User: Here are the two sequences, for a target and a small binder designed against it.
Target, a DUF1311 domain-containing protein from Acinetobacter: MRQKVIYSATLLVSSLLMSNTHAASFSCKAAKLKAEQKICYTLVLNDADVRLATTYQIVLHALPMGGRDAEKDQQFKWLKQRNACGSNTQCIQRAYQQRQQQLDLLLQERVLSHGPF
Starting binder: DKELKKRREEKIVKEYLKLKKLFEKKHEEKIKELKKQGASEEEIEEHKEWFLDFLEYMEKELREALERVEQ

Folding the sequences together gives this model.
């Protein structure tokens, strides 16, 4: 991005480096929480996690800095809610469906319809 | 589990490619719209450069996602 507003992007790059430890997509070898273990070994949940993490990362990059921070906060809250499902497959699946819907809407409204596209 | 990890990696690539195709289509539509509106060659080139940088970011995110699954 060799845009004429590069100076405002330098702070955003630093934020992205700090966010690479978020729990969107995770290693199943390191999965210790009941919900994480359930996601790893339930194909529909595993696929949902991949889709959500992909959408989340792309949306984050396309948002301006203030919106980006708000979405990081929302993702952190959502991860706590998902993890509170324990091993309950339907609880986890509903959490992914609802968050995916929110992120898909954000992508459509902020990136594809009103952003640089 | 090696097989589960490989499946997850393949799914990550598939989801990124799906989004990349969507953005490529939207970019093509944006360039056509700019030409219809009489945008300058410089404005069109700025949009093309922005899109190449966006694709570079998407590739970076794909690499990081694959690295996280490997851990």
């Amino acid at each position: 991005m060799r845009q004429k507003v590069i100076y405002s992007a330098t702070l955003l790059v630093s934020s992205l480096l700090m966010s690479n430890t978020h729990a969107a997509s995770f290693s199943c070898k390191a999965a210790k929480l009941k919900a994480e273990q359930k996601i790893c070994y339930t194909l529909v949940l595993n696929d949902a996690d991949v889709r959500l993490a992909t959408t989340y990362q792309i949306v984050l990059h396309a948002l301006p800095m203030g919106g980006r921070d708000a979405e990081k906060d929302q993702q952190f809250k959502w991860l706590k809610q998902r993890n509170a499902c324990g091993s309950n497959t339907q609880c986890i699946q509903r959490a992914y469906q609802q968050r995916q819907q929110q992120l898909d809407l954000l992508l459509q409204e902020r990136v594809l319809s009103h952003g640089p596209f | 589990d090696k097989e589960l990890k490989k499946r997850r990696e393949e799914k990550i690539v598939k989801e990124y490619l799906k989004l990349k195709k969507l953005f490529e289509k939207k970019h093509e539509e944006k360039i056509k719209e700019l030409k219809k509106q009489g945008a300058s060659e410089e404005e069109i080139e700025e949009h093309k450069e922005w899109f190449l940088d966006f694709l570079e970011y998407m590739e970076k995110e794909l690499r990081e996602a694959l690295e996280r699954v490997e851990q």
Where on the target does this binder sit?

Expert: On a patch with two characters. One part is helical: target Tyr41, Leu43, Asp47, Asp49, Val50, Arg51, Thr54, Ile58 and His61, a mix of charged and greasy side chains. The other is mostly greasy: target Val111 and Leu112, then the tail residues Gly115, Pro116 and Phe117. The binder's helix 1 runs along both parts, from Leu4 to Lys30, and helix 2 adds a second row from Trp50 to Glu61. Nothing here was measured at the bench: the structures and the effects on binding are all computed predictions. "The parent" means the best design so far.

User: Start with H27F, Y57F and M58F together. His27 barely reaches target Phe117, Tyr57 hydrogen-bonds to the backbone of target Gln57 and packs on target His61, and Met58 packs on target Ile58. What would you expect if this variant were tested against the target?

Expert: Much stronger binding, by prediction, so all three mutations carry forward into a new parent. Phe27 now packs on target Pro116 and Phe117, Phe57 on target Ile58, His61 and Ala62, and Phe58 still on target Ile58. Probably the extra non-polar aromatic surface suits this greasy ground, though the three can't be credited separately.

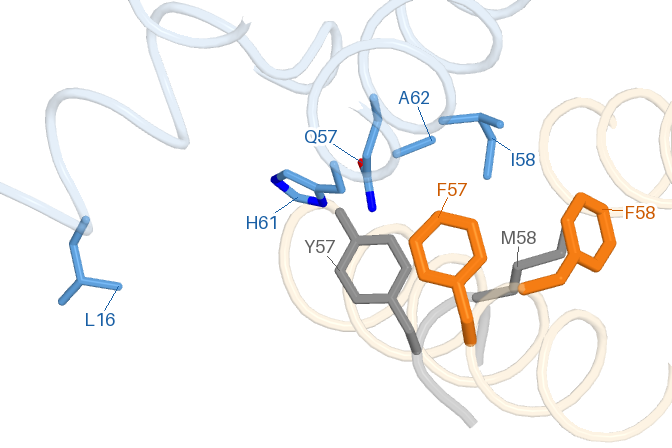
Close-up of Y57F and M58F near target Gln57, Ile58 and His61, with the old side chains gray, the new ones orange and the target's residues blue. Dashes in these pictures mark polar contacts in a single prediction; the text goes by what most predictions agree on, which may be fewer bonds.

User: Next, R7H on that parent. Arg7 packs on target Leu43 and forms a salt bridge with target Asp47. Would R7H be a step backward for this binder?

Expert: Yes, predicted binding worsens, and the parent stays. His7 keeps the packing on target Leu43 and hydrogen-bonds to target Asp47, but the salt bridge goes, and binder Leu4 loses its contact with target Tyr41. A likely reason is that histidine, often uncharged, answers an aspartate less strongly than arginine does.

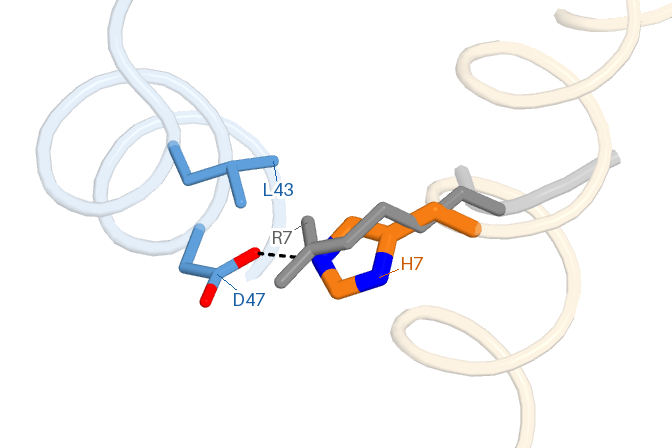
Close-up of R7H beside target Leu43 and Asp47.

User: Take F51L. Phe51 packs on target Pro116 and Phe117. Summarise the binding consequence for the target.

Expert: Strongly reduced binding, as modelled, so the parent stays. Leu51 has no lasting contact with the target, and the binder shifts: Trp50 loses target Gly115 and Phe54 loses target Val111, while Leu19 and Phe23 gain contact with target Ile58. Leucine is smaller than phenylalanine and has no ring to set against the proline and phenylalanine of the tail, which may be why.

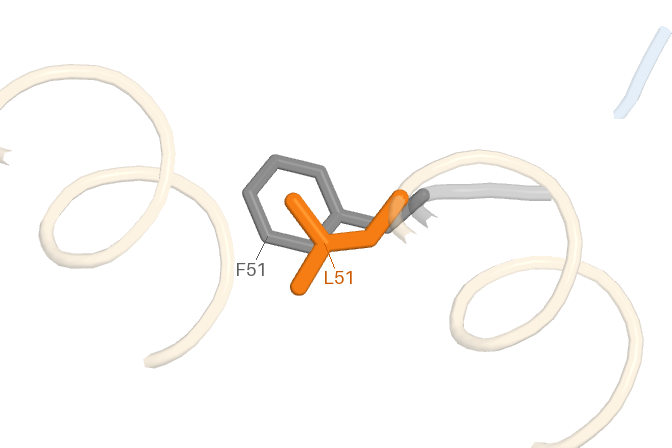
Close-up of F51L, with the old binder laid onto the new pose; no target residue is close enough to be drawn.

User: Now K11R, E15L and Y16N together. Lys11 packs on target Asp47 and Val50, Glu15 on target Arg51 and Thr54, and Tyr16 on target Thr54 and Ile58. What would you expect?

Expert: Much weaker binding, according to the predictions; none of the three is kept. Arg11 gains a salt bridge with target Asp47, but Leu15 only grazes the target and Asn16 has no steady contact. The pose moves, and binder Arg7 loses both target Leu43 and Asp47. Leu15 can't offer target Arg51 a negative charge, which may contribute, but the variant doesn't separate the three mutations.

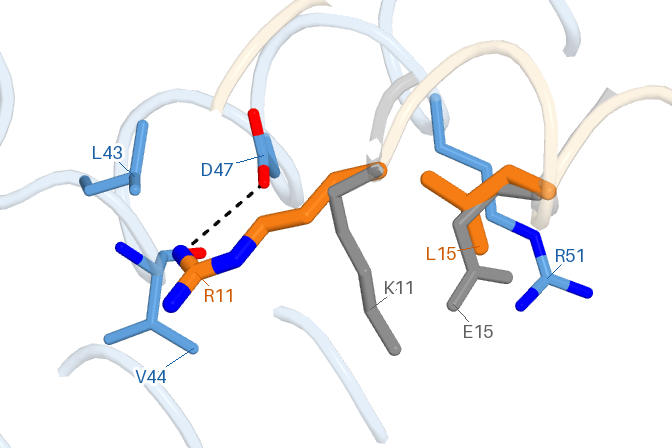
Close-up of K11R and E15L near target Leu43, Asp47 and Arg51, with the old binder laid onto the new pose.

User: Try K11R again, now with E61Y and R68A. Lys11 touches target Asp47 and Val50. Glu61 hydrogen-bonds to target Gln57 and His61 and packs on both and on target Ile58. Arg68 hydrogen-bonds to target Gln57. Would this be a step backward?

Expert: No, a step forward in the predictions, and all three mutations join the parent. Arg11 packs on the same two target residues as the lysine did. Tyr61 hydrogen-bonds to target Thr54 and packs on it and on target Gln57, while Ala68 packs on target Phe26. Tyrosine pairs a ring with a polar hydroxyl, which plausibly suits this mixed spot, but the gain belongs to the set.

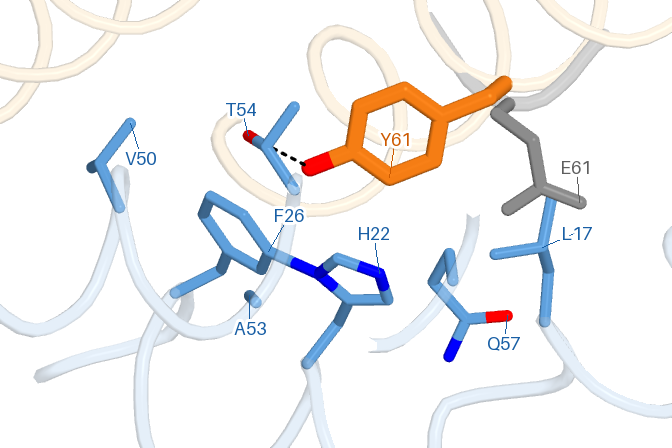
Close-up of E61Y near target Thr54 and Gln57, with the old binder laid onto the new pose.

User: On the new parent, R8F, F57E and K60Q. Arg8 forms a salt bridge with target Asp49, hydrogen-bonds to target Asn46 and packs on target Val50. Phe57 packs on target Ile58 and His61. Lys60 has no steady contact. Summarise the binding consequence.

Expert: Greatly reduced binding is predicted, and the parent is unchanged. Phe8 turns to target His22, Ala23, Ala24 and Val50, giving up the polar contacts; Glu57 finds no steady partner, and neither does Gln60. Losing a positive charge near target Asp49 and placing a negative one by greasy target Ile58 both look costly, though their shares are unknown.

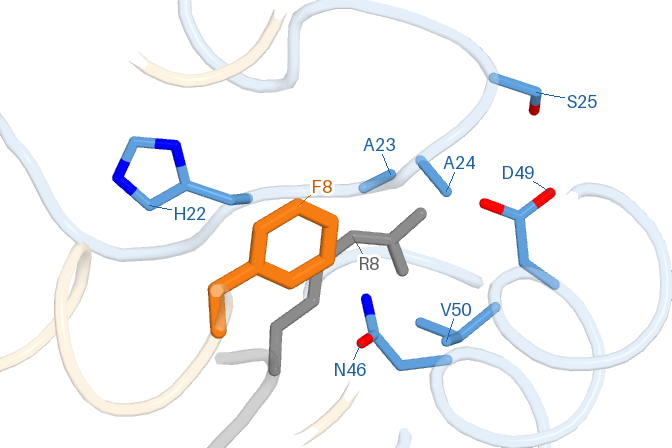
Close-up of R8F near target His22, Ala23, Asp49 and Val50.

User: What about L4R, R11M and F27E? Leu4 packs on target Tyr41, Arg11 on target Asp47 and Val50, and Phe27 on target Phe117. What would you expect?

Expert: Much weaker binding, most likely, so nothing carries over. Arg4 and Met11 still pack on the same target residues as before, but Glu27 barely meets target Phe117, and the pose shifts. A charged side chain is a poor match for that phenylalanine, which may explain part of the loss; the variant can't say how much.

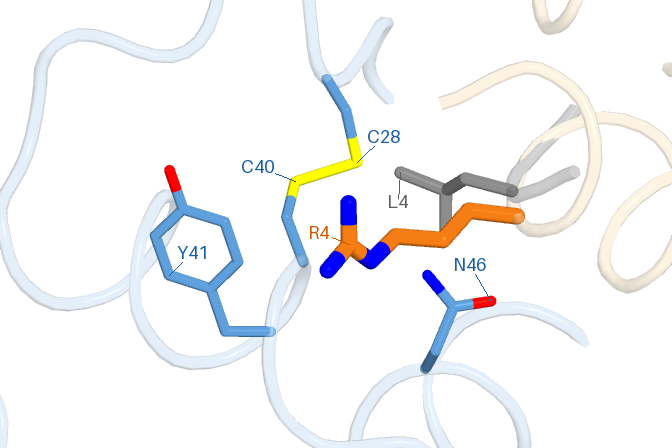
Close-up of L4R near target Tyr41 and Asn46.

User: A single mutation now, E15D. Glu15 packs on target Arg51. Would it be a step backward?

Expert: Yes, and a large one in the predictions; the parent keeps Glu15. Asp15 carries the same charge but only brushes target Val50 and Arg51. Being one carbon shorter, it probably can't reach the arginine as well.

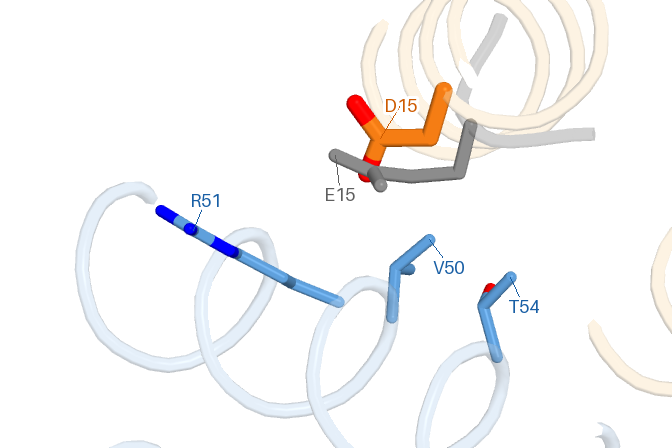
Close-up of E15D near target Val50, Arg51 and Thr54.

User: K30N. Lys30 packs on target Phe117. Summarise the binding consequence.

Expert: Sharply reduced binding, by prediction, so Lys30 stays. The model doesn't place this variant reliably enough to read its new contacts. One plausible reason is that asparagine is shorter and lacks the lysine's long carbon chain, which can lie against a phenylalanine.

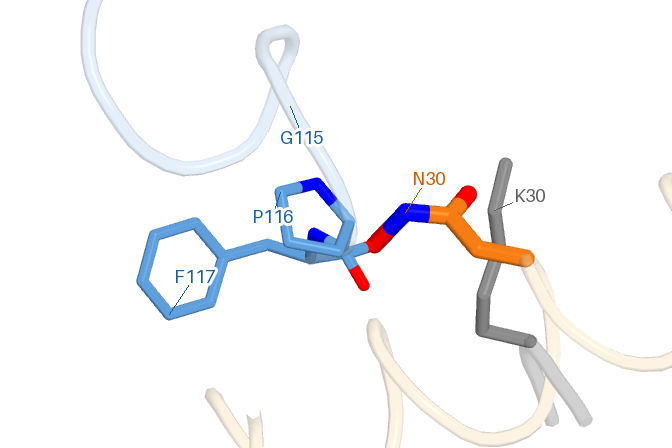
Close-up of K30N near target Gly115, Pro116 and Phe117.

User: F57Y, which restores the starting residue at that position. Phe57 packs on target Ile58 and His61. What would you expect?

Expert: Weaker binding, probably, so Phe57 stays. Tyr57 keeps both packing contacts and adds a hydrogen bond to the backbone of target Gln57, yet the prediction still falls. Perhaps burying the hydroxyl costs more than that bond returns. Binder Phe54 also trades target Ile58 for target Val111.

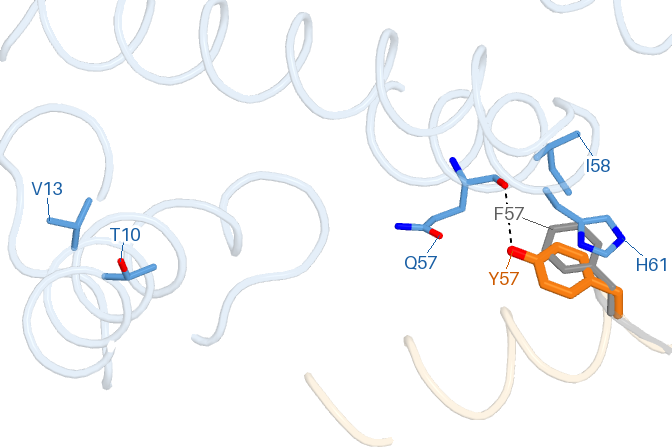
Close-up of F57Y near target Gln57, Ile58 and His61.

User: Y61L, E64T and A68Y together. Tyr61 hydrogen-bonds to target Thr54 and packs on it and on target Gln57, Glu64 has no steady contact, and Ala68 packs on target Phe26. Would this be a step backward?

Expert: Yes, predicted binding worsens greatly, and the parent stands. Leu61 keeps only target Gln57, Thr64 just grazes target His22, and Tyr68 packs on target Phe26 and Ser27. Leucine cannot hydrogen-bond to target Thr54 through its side chain, a likely part of the loss, but the other two mutations may matter too.

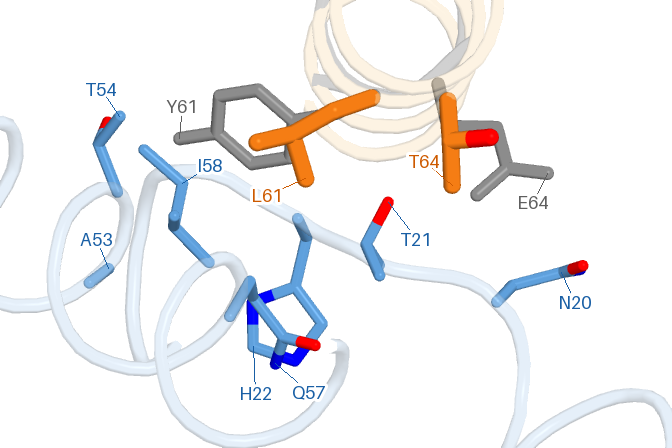
Close-up of Y61L and E64T near target His22, Thr54 and Gln57.

User: R11Q, H47R and F54N. Arg11 packs on target Asp47 and Val50, His47 on target Pro116, and Phe54 on target Ile58 and Phe117. Summarise the binding consequence.

Expert: Much reduced binding, as computed; none is adopted. Gln11 keeps its target contacts, Arg47 barely meets target Val111 and Leu112, and Asn54 touches only target Ala62. The binder shifts, and its Phe23, Lys26 and Phe27 all lose target Phe117. A small polar side chain at 54 is a poor swap for a ring on greasy ground, which may weigh heavily here.

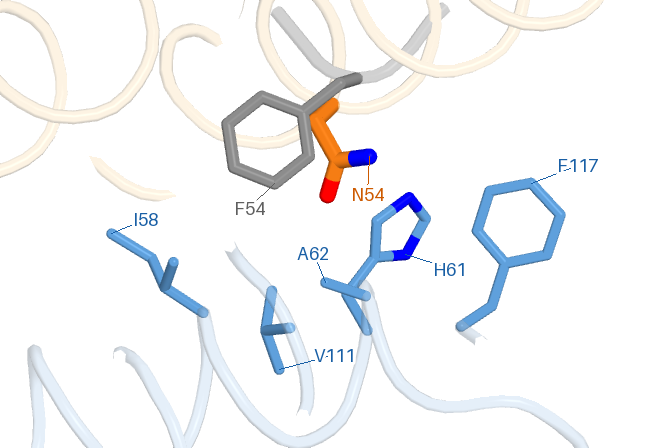
Close-up of F54N near target Ile58, Ala62 and Phe117.

User: F51W. Phe51 packs on target Pro116 and Phe117. What would you expect?

Expert: Much weaker binding, in all likelihood, so Phe51 remains. Trp51 packs on the same two target residues, but the pose shifts, and binder Arg8 loses target Val50 while Phe58 loses target Thr54. Tryptophan's larger bulk may not fit where phenylalanine does.

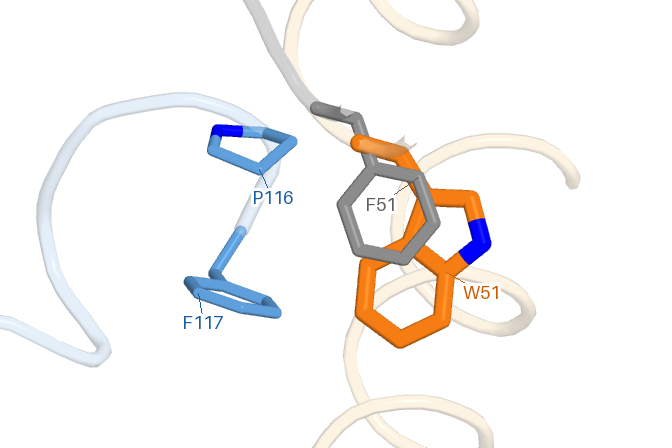
Close-up of F51W near target Pro116 and Phe117.

User: Return to R7H, this time on the parent that carries Arg11, Tyr61 and Ala68. Arg7 again packs on target Leu43 and forms a salt bridge with target Asp47. Would it be a step backward?

Expert: No, a step forward this time, the predictions say, and His7 enters the parent. It packs on target Leu43 and Asp47 and hydrogen-bonds to that aspartate, though binder His47 loses target Pro116. The same mutation was predicted to hurt the earlier parent, so its value depends on its surroundings. Arg11 may now supply enough positive charge near target Asp47, but the contacts don't settle it.

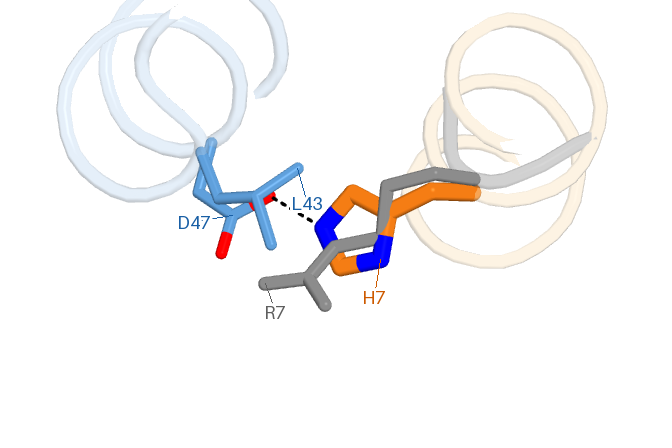
Close-up of R7H beside target Leu43 and Asp47, in the later parent.

User: K30Y, W50F and F57L. Lys30 packs on target Pro116 and Phe117, Trp50 on target Gly115 and Pro116, and Phe57 on target Ile58 and His61. Summarise the binding consequence.

Expert: Heavily reduced binding is expected, and the parent stays as it is. The modelled complex is too uncertain to read new contacts from. Two of the mutations shrink a side chain that packs on the target, which may matter, but nothing here separates the three.

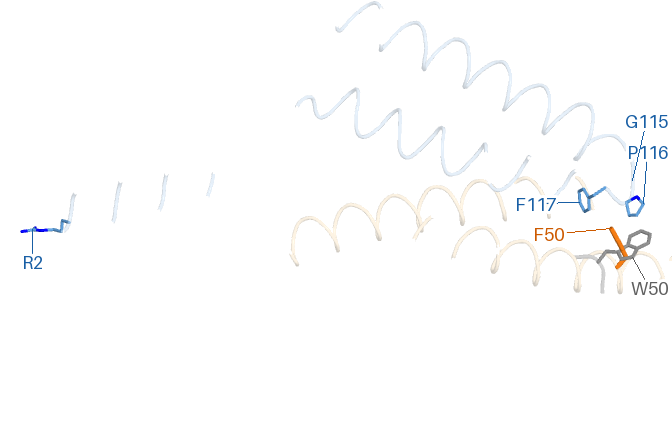
Close-up of W50F near target Gly115, Pro116 and Phe117.

User: R8E, F23M and K26N. Arg8 forms a salt bridge with target Asp49 and hydrogen-bonds to target Asn46, Phe23 packs on target Ile58, Leu112 and Phe117, and Lys26 on target Phe117. What would you expect?

Expert: Far weaker binding, probably, with no change to the parent. Again the model gives no dependable placement to interpret. Glu8 would put a negative charge near target Asp49, where like charges repel, so that is a reasonable suspect, though not an isolated one.

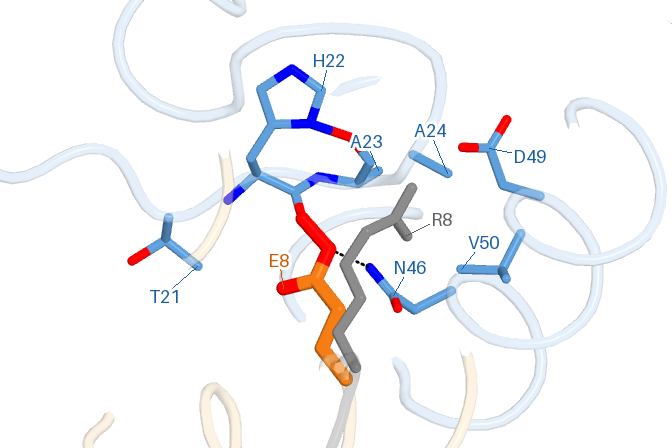
Close-up of R8E near target Asn46, Asp49 and Val50.

User: D1L, E15D and E49A. Asp1 barely touches target Tyr41, Glu15 packs on target Arg51 and Thr54, and Glu49 just brushes target Met1. Would this be a step backward?

Expert: No, more like standing still in the predictions, and the parent is kept. Leu1 packs on target Tyr41, Asp15 only skims target Val50 and Arg51, and Ala49 has no steady contact. E15D alone was predicted to do serious harm to an earlier parent; here the new leucine contact may offset it, but the changed background could also contribute.

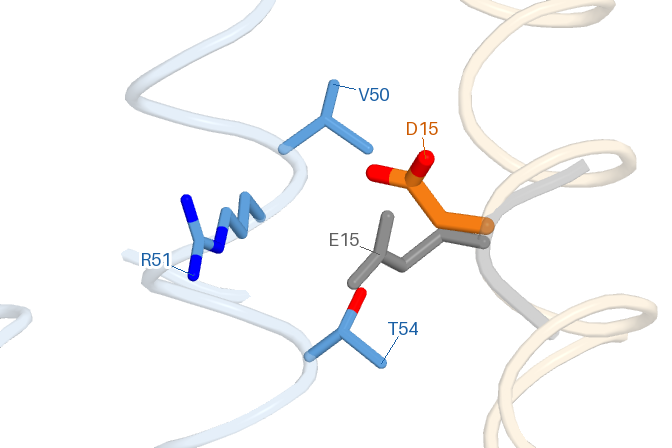
Close-up of E15D near target Val50, Arg51 and Thr54, in the variant that also carries D1L and E49A.

User: Which design ends up best?

Expert: The parent that gained His7. Relative to the start it carries R7H, K11R, H27F, Y57F, M58F, E61Y and R68A, and it is predicted to bind far more strongly.
Best design: DKELKKHREERIVKEYLKLKKLFEKKFEEKIKELKKQGASEEEIEEHKEWFLDFLEFFEKYLREALEAVEQ

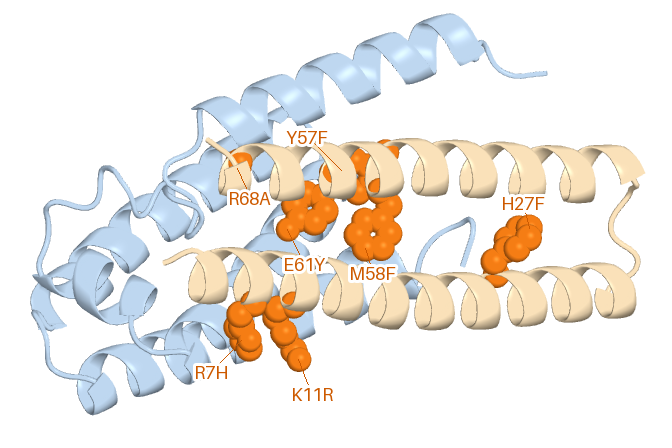
The whole complex, target pale blue and binder pale orange, with the side chains that differ from the start as orange spheres.

User: So what does this target want from a binder?

Expert: The predictions favor aromatic side chains over the greasy ground. Position 51 gives the clearest lesson: phenylalanine, with both leucine and tryptophan much worse. At 57, phenylalanine is preferred to tyrosine. Phe23, Phe27, Phe54, Phe58 and Trp50 look valuable from their contacts with target Ile58, Pro116 or Phe117, but they were only changed in groups. Lys30 should stay; asparagine alone was costly there.

Over the charged helix, the predictions favor matching charge and reach. Keep Arg8 near target Asp49, since both replacements came in losing groups. Keep Glu15 by target Arg51, allowing that aspartate was tolerated once in company. Position 7 takes arginine or histidine depending on its neighbors, and Tyr61 suits target Thr54, though that also rests on grouped mutations.

What to avoid, on the same evidence, is a small or charged side chain facing the greasy tail, a negative charge beside target Asp49, and the assumption that one more hydrogen bond, or an unchanged set of contacts, means better binding.